# Tuning a minibinder against a cupin domain

A histidine flanked by an aspartate and a second histidine marks a loop on this target, a cupin type-2 domain-containing protein from Corynebacterium. The binder is an 89-residue helical miniprotein. Every structure here is a prediction, and every outcome is computed from those structures rather than measured.

Target sequence: MNPSIPGLTITELPESLARPETERRLPSTGRIFKAPGADIISFTFSPGQVLGDHHAPYPITVHCLIGEVDFAIGEDTIRMKEGTLLHLEEGITHHVQATADATEPATILVSLLTGGREAQQ

Starting binder: QDLFDFFESLSDEELRLALEVSRKRARRRGLPAPPPVESRDEEITQAAITFAAIFDEDEEDDEEYSPAQRRIWRRTRRALREFNRRRRR

Folding the sequences together gives this model.
């Protein structure tokens, strides 16, 4: 049970991470939380799964928590391993996929940085 | 039920309408509009990510839509409310 403290949002990541889904081409998702200024979602990639080209309307951070994924912008690909953290500006098209050699699910944590500027303007 | 389940359930026409609504809502907020994408999986991804990012339960819903767009918006809003409620559980 998480405490109820004004202004605090808290959760335990192992329990809230997206569980693997194997019956479709898209990764599974799991809401971590949605709070003022930040919207946090996990994505779990089973082997073969792809989150194809898209962009977010806000800046994001992407943190690889379990396993590895390939993160691509245009023709550039970055192998994200456990602990890799990146920031991407809004409106930049990217895709993310399970690595070609994947044998186990991989999980990334995505934080949409909705704070302040655009939501309040 | 996860973020993609609702959008995967849509027909091609319904998904196109959902993307149109998402573009209208992003533009109204001064945010980058979703780009054109090549495949149905990418359309589902883009719609889901855009709506998850820009949906605000407290914001007044006064965007002018065609009847078809409004029907898709109401269904999308319901799905997002359900997805967002699970964060409290």
């Amino acid at each position: 049970m998480n405490p109820s403290i004004p202004g605090l949002t808290i959760t335990e990541l192992p329990e809230s991470l997206a569980r693997p889904e194997t019956e479709r081409r898209l990764p599974s998702t799991g809401r971590i939380f949605k709070a003022p200024g930040a919207d946090i979602i996990s994505f779990t990639f089973s082997p073969g799964q792809v989150l194809g080209d898209h962009h977010a309307p806000y800046p994001i951070t992407v943190h690889c928590l379990i396993g590895e994924v390939d993160f691509a912008i245009g023709e550039d690909t970055i192998r994200m391993k456990e602990g890799t953290l990146l920031h991407l500006e809004e409106g930049i098209t990217h895709h993310v996929q399970a690595t070609a050699d994947a044998t186990e699910p991989a999980t990334i944590l995505v934080s949409l940085l909705t704070g302040g500027r655009e939501a309040q303007q | 039920q996860d973020l993609f389940d609702f959008f995967e359930s849509l027909s091609d026409e319904e998904l196109r309408l959902a993307l149109e609504v998402s573009r209208k809502r992003a533009r109204r907020r001064g945010l980058p509009a979703p780009p054109p994408v090549e495949s149905r999986d990418e359309e589902i991804t883009q719609a889901a990510i855009t709506f998850a990012a820009i949906f605000d339960e407290d914001e007044e819903d006064d965007e002018e839509y065609s009847p078809a767009q409004r029907r898709i918006w109401r269904r999308t809003r319901r799905a997002l409310r359900e997805f967002n409620r699970r964060r409290r559980r």

Each variant makes its swaps in the current lead, initially the starting binder, and is compared with it.

## 1. What does P32I+A33Q+E42D+I49L do?

The modelled interface deteriorates. In the binder's central loop, I32 and Q33 lose backbone hydrogen bonds to target H55, and I32 leaves target P57 and E90. On helix 3, D42 keeps a negative charge beside target D53, while L49 trades target A56 for L51. The loosened loop may be responsible.

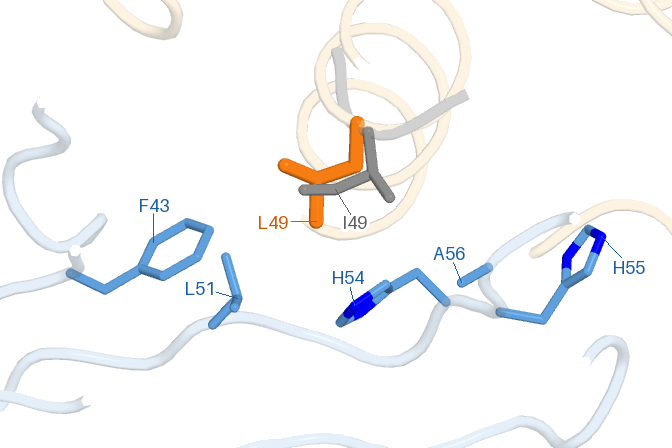
I49L near target F43, L51 and H54, with the old side chain gray, the new one orange and target residues blue. Each close-up shows one of several predicted models, with close polar atoms joined by dashes; the description keeps to bonds found in a majority of the models.

## 2. How does F4L+E8Y+L31F+D41E fare?

It underperforms in silico. On helix 1, the smaller L4 no longer reaches target P27, F43 or L51. Binder Y8 and E41 lose the salt bridges to target R24 and R25, respectively. F31 adds contact with target R117, apparently too little to compensate.

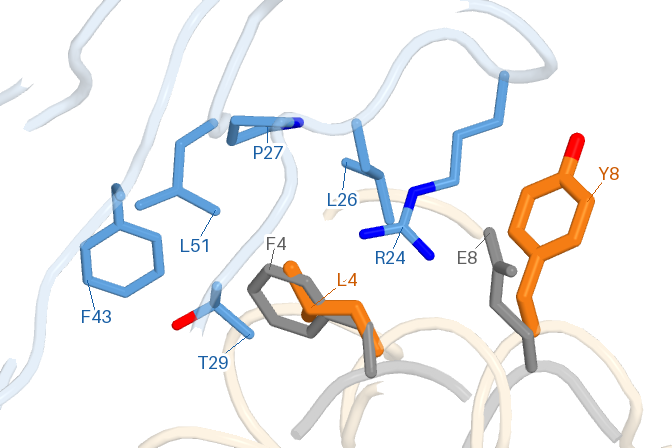
F4L and E8Y near target R24, L26 and F43.

## 3. What comes of F4W+T45I?

The modelled interface holds level, so the lead stays. Binder W4 covers much the same patch as phenylalanine and hydrogen-bonds to the target's P27 backbone. On helix 3, I45 adds target L26 and G52 to threonine's partners, L51 and H54. Binder E42 lets go of target D53, so gains and losses may cancel.

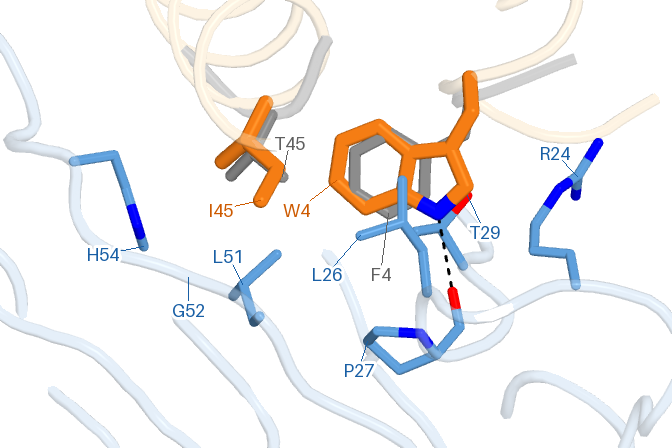
F4W and T45I near target L26, P27, L51 and H54.

## 4. Where does L3M+R29K+Q46D+I54V lead?

This variant underperforms in silico, although binder M3 extends to target I41 and F43. K29, on helix 2, only grazes the target. On helix 3, the shorter D46 loses glutamine's contact with target H54 and its hydrogen bond to the H55 backbone, and V54 leaves target P57. Lost reach is a plausible cause.

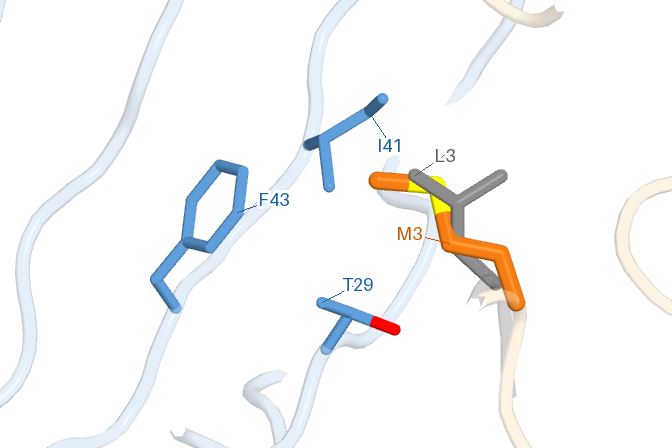
L3M beside target T29, I41 and F43.

## 5. What happens with E8D+E42N+T45I+F83W?

The modelled interface improves, and this becomes the current lead. On helix 4, W83 spreads from target R31 to T29, G30 and I41, and hydrogen-bonds to T29, which a phenylalanine ring cannot do. Binder N42 removes a negative charge beside target D53, D8 shifts its salt bridge from target R24 to R25, and I45 again bridges target L26 and L51. All are chemically sensible, but none can be credited alone.

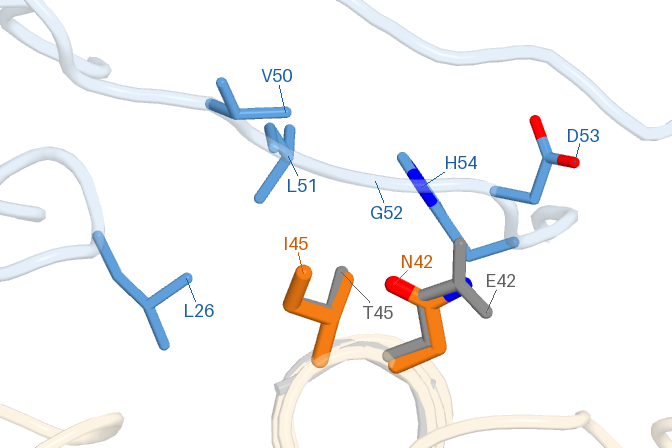
T45I and E42N near target L26, L51, G52 and D53.

## 6. What is the effect of F4Y+I45A?

The modelled interface deteriorates sharply. Binder Y4 keeps phenylalanine's partners, but A45 retains only target L51, abandoning L26, G52 and H54. Binder D2 and W83 also lose hydrogen bonds to target T29. Alanine probably leaves a gap, though tyrosine may share the blame.

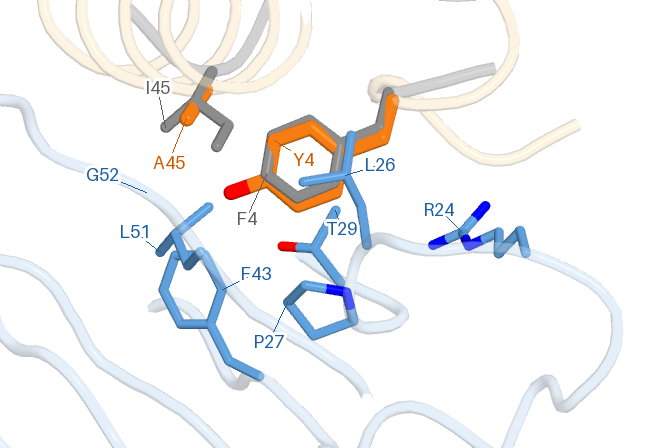
F4Y and I45A near target L26, F43 and L51.

## 7. How does A33I+R89L compare?

In silico it ties with the current lead, which stays. Binder position 33 only brushes target H55 with either side chain, and position 89, at the C terminus, has no lasting partner. The added hydrophobic surface seems to find nothing to cover.

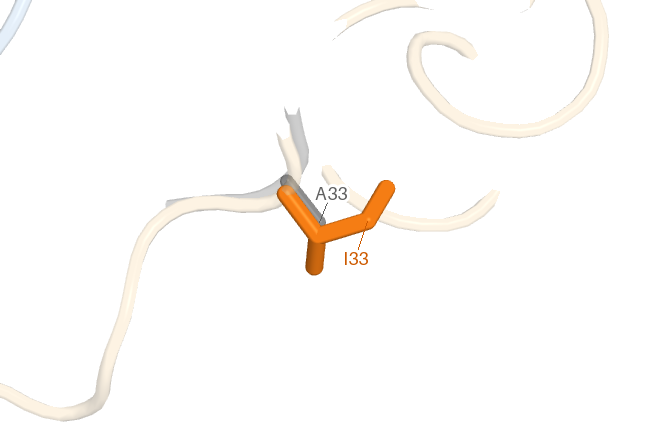
A33I, with no target residue close enough to be drawn.

## 8. What about R86K+R88E?

The modelled interface is essentially unchanged, and neither swap is kept. Near the binder's C terminus, the arginines only skim target T29 and R19, and their replacements make no consistent contact. That may be why even a charge reversal is tolerated.

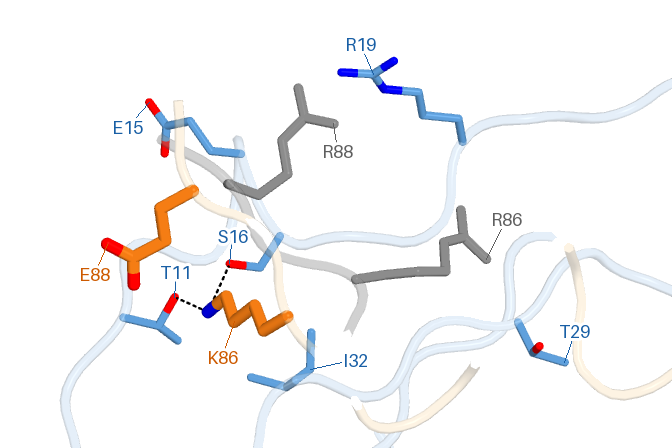
R86K and R88E near target E15, R19 and T29.

## 9. What does L31Y+D41V bring?

It underperforms in silico. Binder Y31 hydrogen-bonds to target Y58 and reaches R117, but leaves P57. Binder V41 rests against target L26 yet cannot pair with R25, and binder D8 loses its salt bridge to R25 too. Stripping that arginine of its acidic partners is a likely cost.

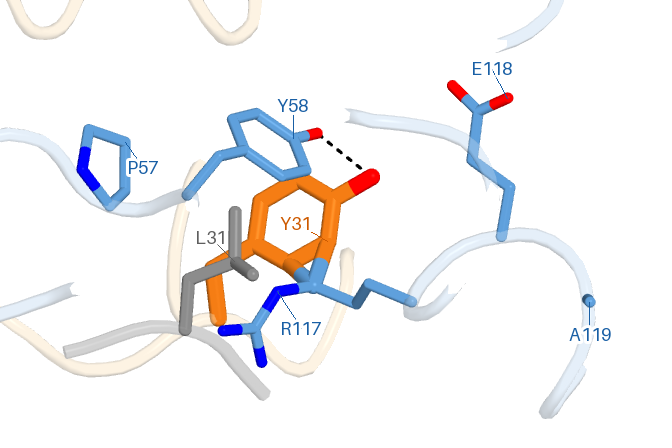
L31Y beside target P57, Y58 and R117.

## 10. How does F4L+D5N+P32I+V37A turn out?

The modelled interface stays about level, and the lead stands. Binder L4 loses target L51, N5 turns a salt bridge with target R24 into a hydrogen bond, I32 keeps only target E90, and A37 gives up a glancing contact with target D53. Binder F55 gains a backbone hydrogen bond to target K34, but the contacts do not really explain the tie.

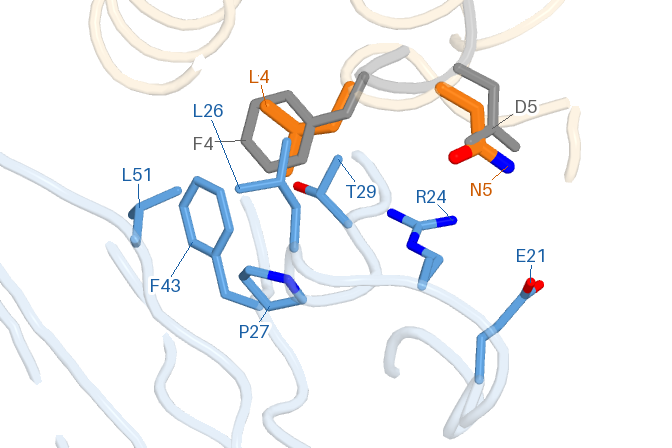
F4L and D5N near target R24, L26 and F43.

## 11. What follows from F4N+L31V+P35K+R89K?

It matches the current lead in silico without replacing it. The polar N4 leaves target T29, F43 and L51, but keeps L26 and hydrogen-bonds to the P27 backbone. Binder V31 and K35 preserve their contacts, and K89 grazes target E15. New hydrogen bonds from binder A33 and Q46 to target H55 may compensate, so a ring at position 4 looks dispensable here.

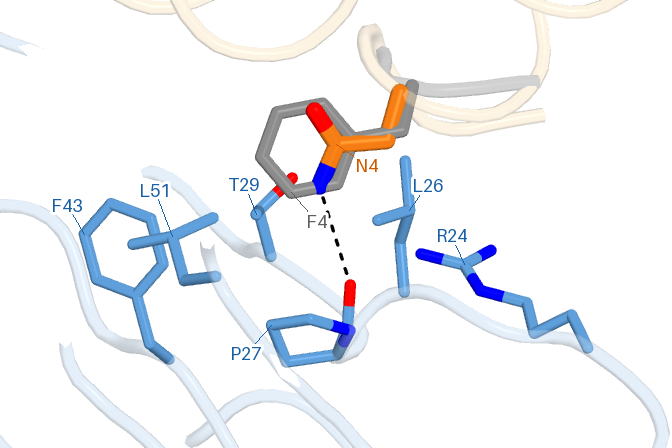
F4N near target L26, P27 and F43.

## 12. What does V37L+D62P change?

The modelled interface improves, making this the current lead. Both swaps lie in loops: L37, like valine, only brushes target D53, and position 62 has no regular partner before or after. Elsewhere, binder P32 and A33 engage target H55, and A52 gains a backbone hydrogen bond to target K34. The effect may be indirect, perhaps through proline stiffening its loop.

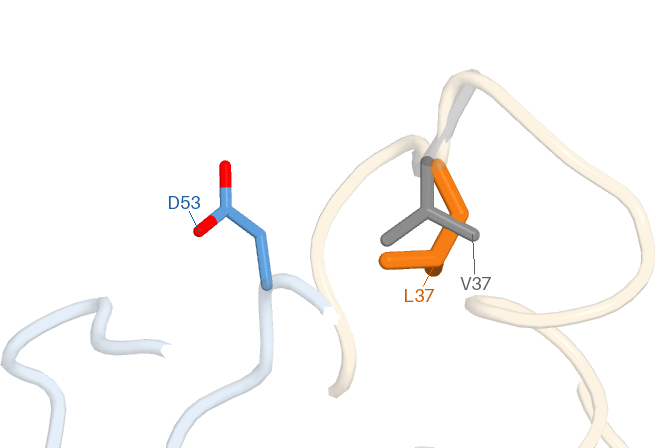
V37L beside target D53.

## 13. How does F4Y+D41N perform?

It underperforms in silico. Binder Y4 retains only target L26, losing P27, T29, F43 and L51. The neutral N41 hydrogen-bonds to target R25, where aspartate formed a salt bridge. Either the added hydroxyl or the missing charge could account for the decline.

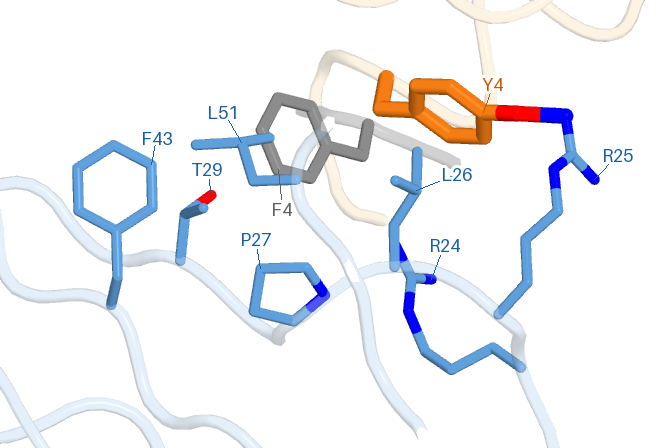
F4Y near target L26, T29 and F43.

## 14. What results from P32L+A52I+F55L+R87G?

The modelled interface deteriorates. Binder L32 keeps target E90 but leaves H55, P57 and G91. Around the end of helix 3, I52 reaches target I41, yet both it and L55 lose backbone hydrogen bonds to target K34, and binder I54 leaves target P57 and Y58. G87 replaces a marginal arginine. The losses suggest a less snug seating.

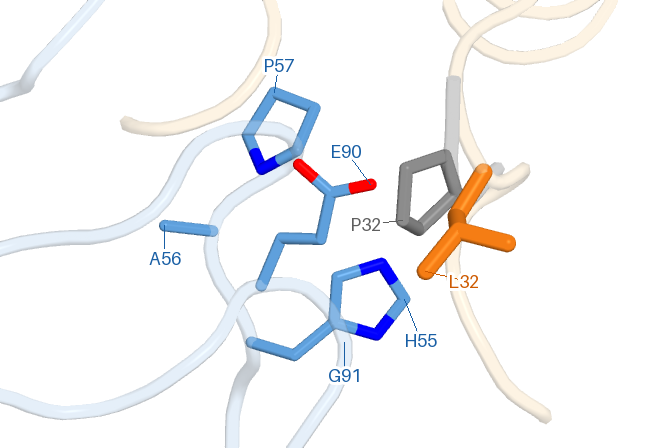
P32L near target H55, P57, E90 and G91.

## 15. Where does P32L+I44Q+I45V+I54W land?

It underperforms by a wide margin in silico. Binder L32 again keeps only target E90. On helix 3, Q44 sets a polar group against target L26, the shorter V45 no longer reaches L26 or G52, and the bulky W54 loses target Y58. Thinner hydrophobic cover over target L26 may contribute.

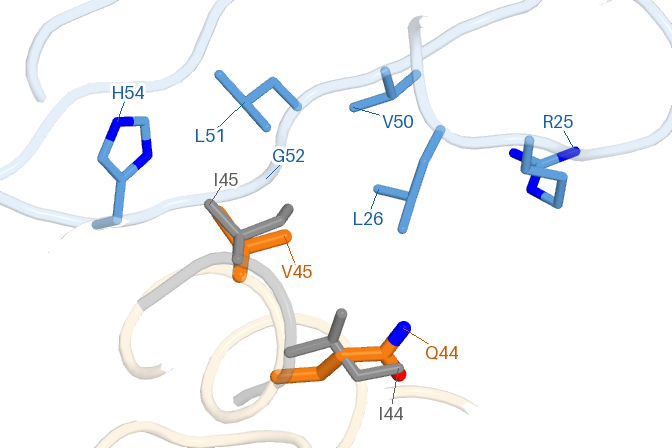
I45V and I44Q near target L26, L51 and H54.

## 16. What does L3H+F4L+D8V+L37N yield?

The modelled interface deteriorates markedly. Binder H3 remains peripheral, L4 loses target P27, F43 and L51, V8 forfeits the salt bridge to target R25, and N37 drifts from target D53. Binder A52 also loses backbone hydrogen bonds to target R31 and K34. Since F4L was tolerated in variant 10, the other swaps or the combination probably matter.

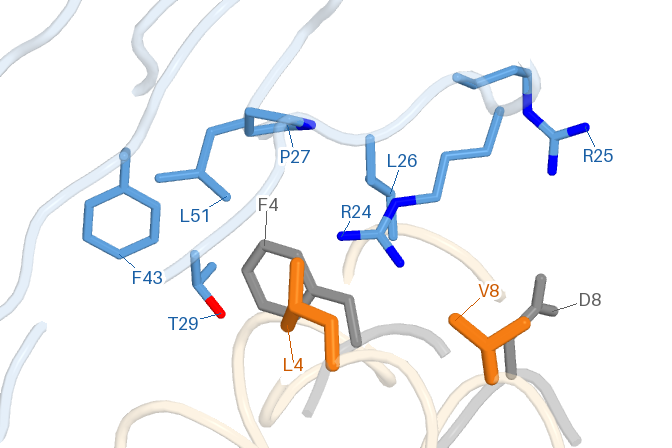
F4L and D8V near target R24, R25 and L26.

## 17. What is the outcome of P32S+D41E?

This variant underperforms heavily in silico. Binder S32 gives up proline's contacts with target H55, P57 and G91 and scarcely meets E90, while binder A33 loses its backbone hydrogen bond to H55. The longer E41 keeps the salt bridge to target R25, but neighbouring N42 leaves target G52 and D53. A more flexible loop could be the cause, though glutamate is not cleared.

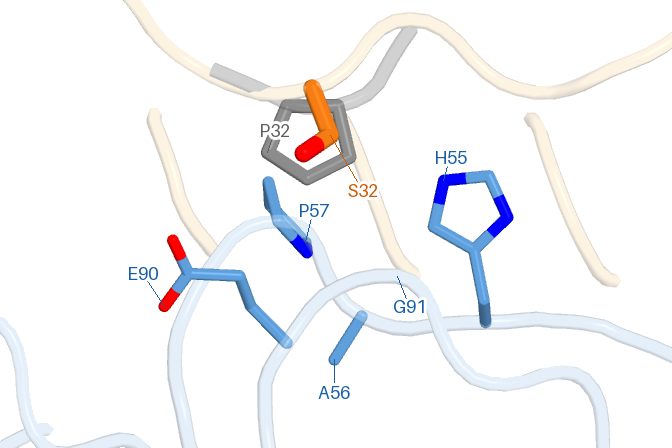
P32S near target H55, P57 and E90.

## What this target wants from a binder

The best design is variant 12, which carries E8D+V37L+E42N+T45I+D62P+F83W. It outperforms the start in silico, and its interface is predicted with confidence.

Final binder: QDLFDFFDSLSDEELRLALEVSRKRARRRGLPAPPPLESRDNEIIQAAITFAAIFDEDEEDPEEYSPAQRRIWRRTRRALREWNRRRRR

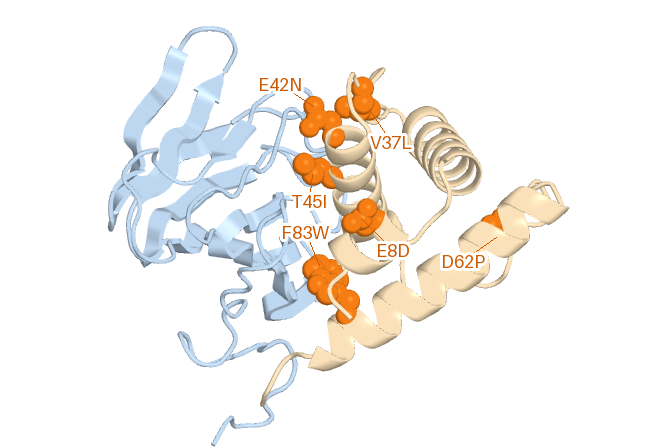
The final complex, with the target pale blue, the binder pale orange and side chains that differ from the start as orange spheres.

Since swaps always came in groups, these lessons are inferences. The predictions favor hydrophobic cover over target L26 and L51, with isoleucine at binder position 45; variants with alanine or valine there fall far behind. Binder F4 covers the adjoining patch, including target F43. That position accepts other residues in some combinations, though both tyrosine variants underperform.

They also favor acidic partners for target R24 and R25, supplied by binder D2, D5, D8 and D41. Every variant that replaces D41 underperforms, even with glutamate. Beside target D53, the best design has a neutral asparagine at position 42.

Along target H54 to Y58, the models favor binder P32, Q46 and I54. Replacing the proline brings a tie at best. Binder W83 supplies a broad ring and a hydrogen bond at target T29 to R31, while backbone hydrogen bonds around the end of helix 3 hold target R31 and K34.

The changes to avoid, on these predictions, are shrinking position 45, disturbing the loop at P32 and removing the acids around target R25. Swaps confined to the binder's last few residues make little computed difference.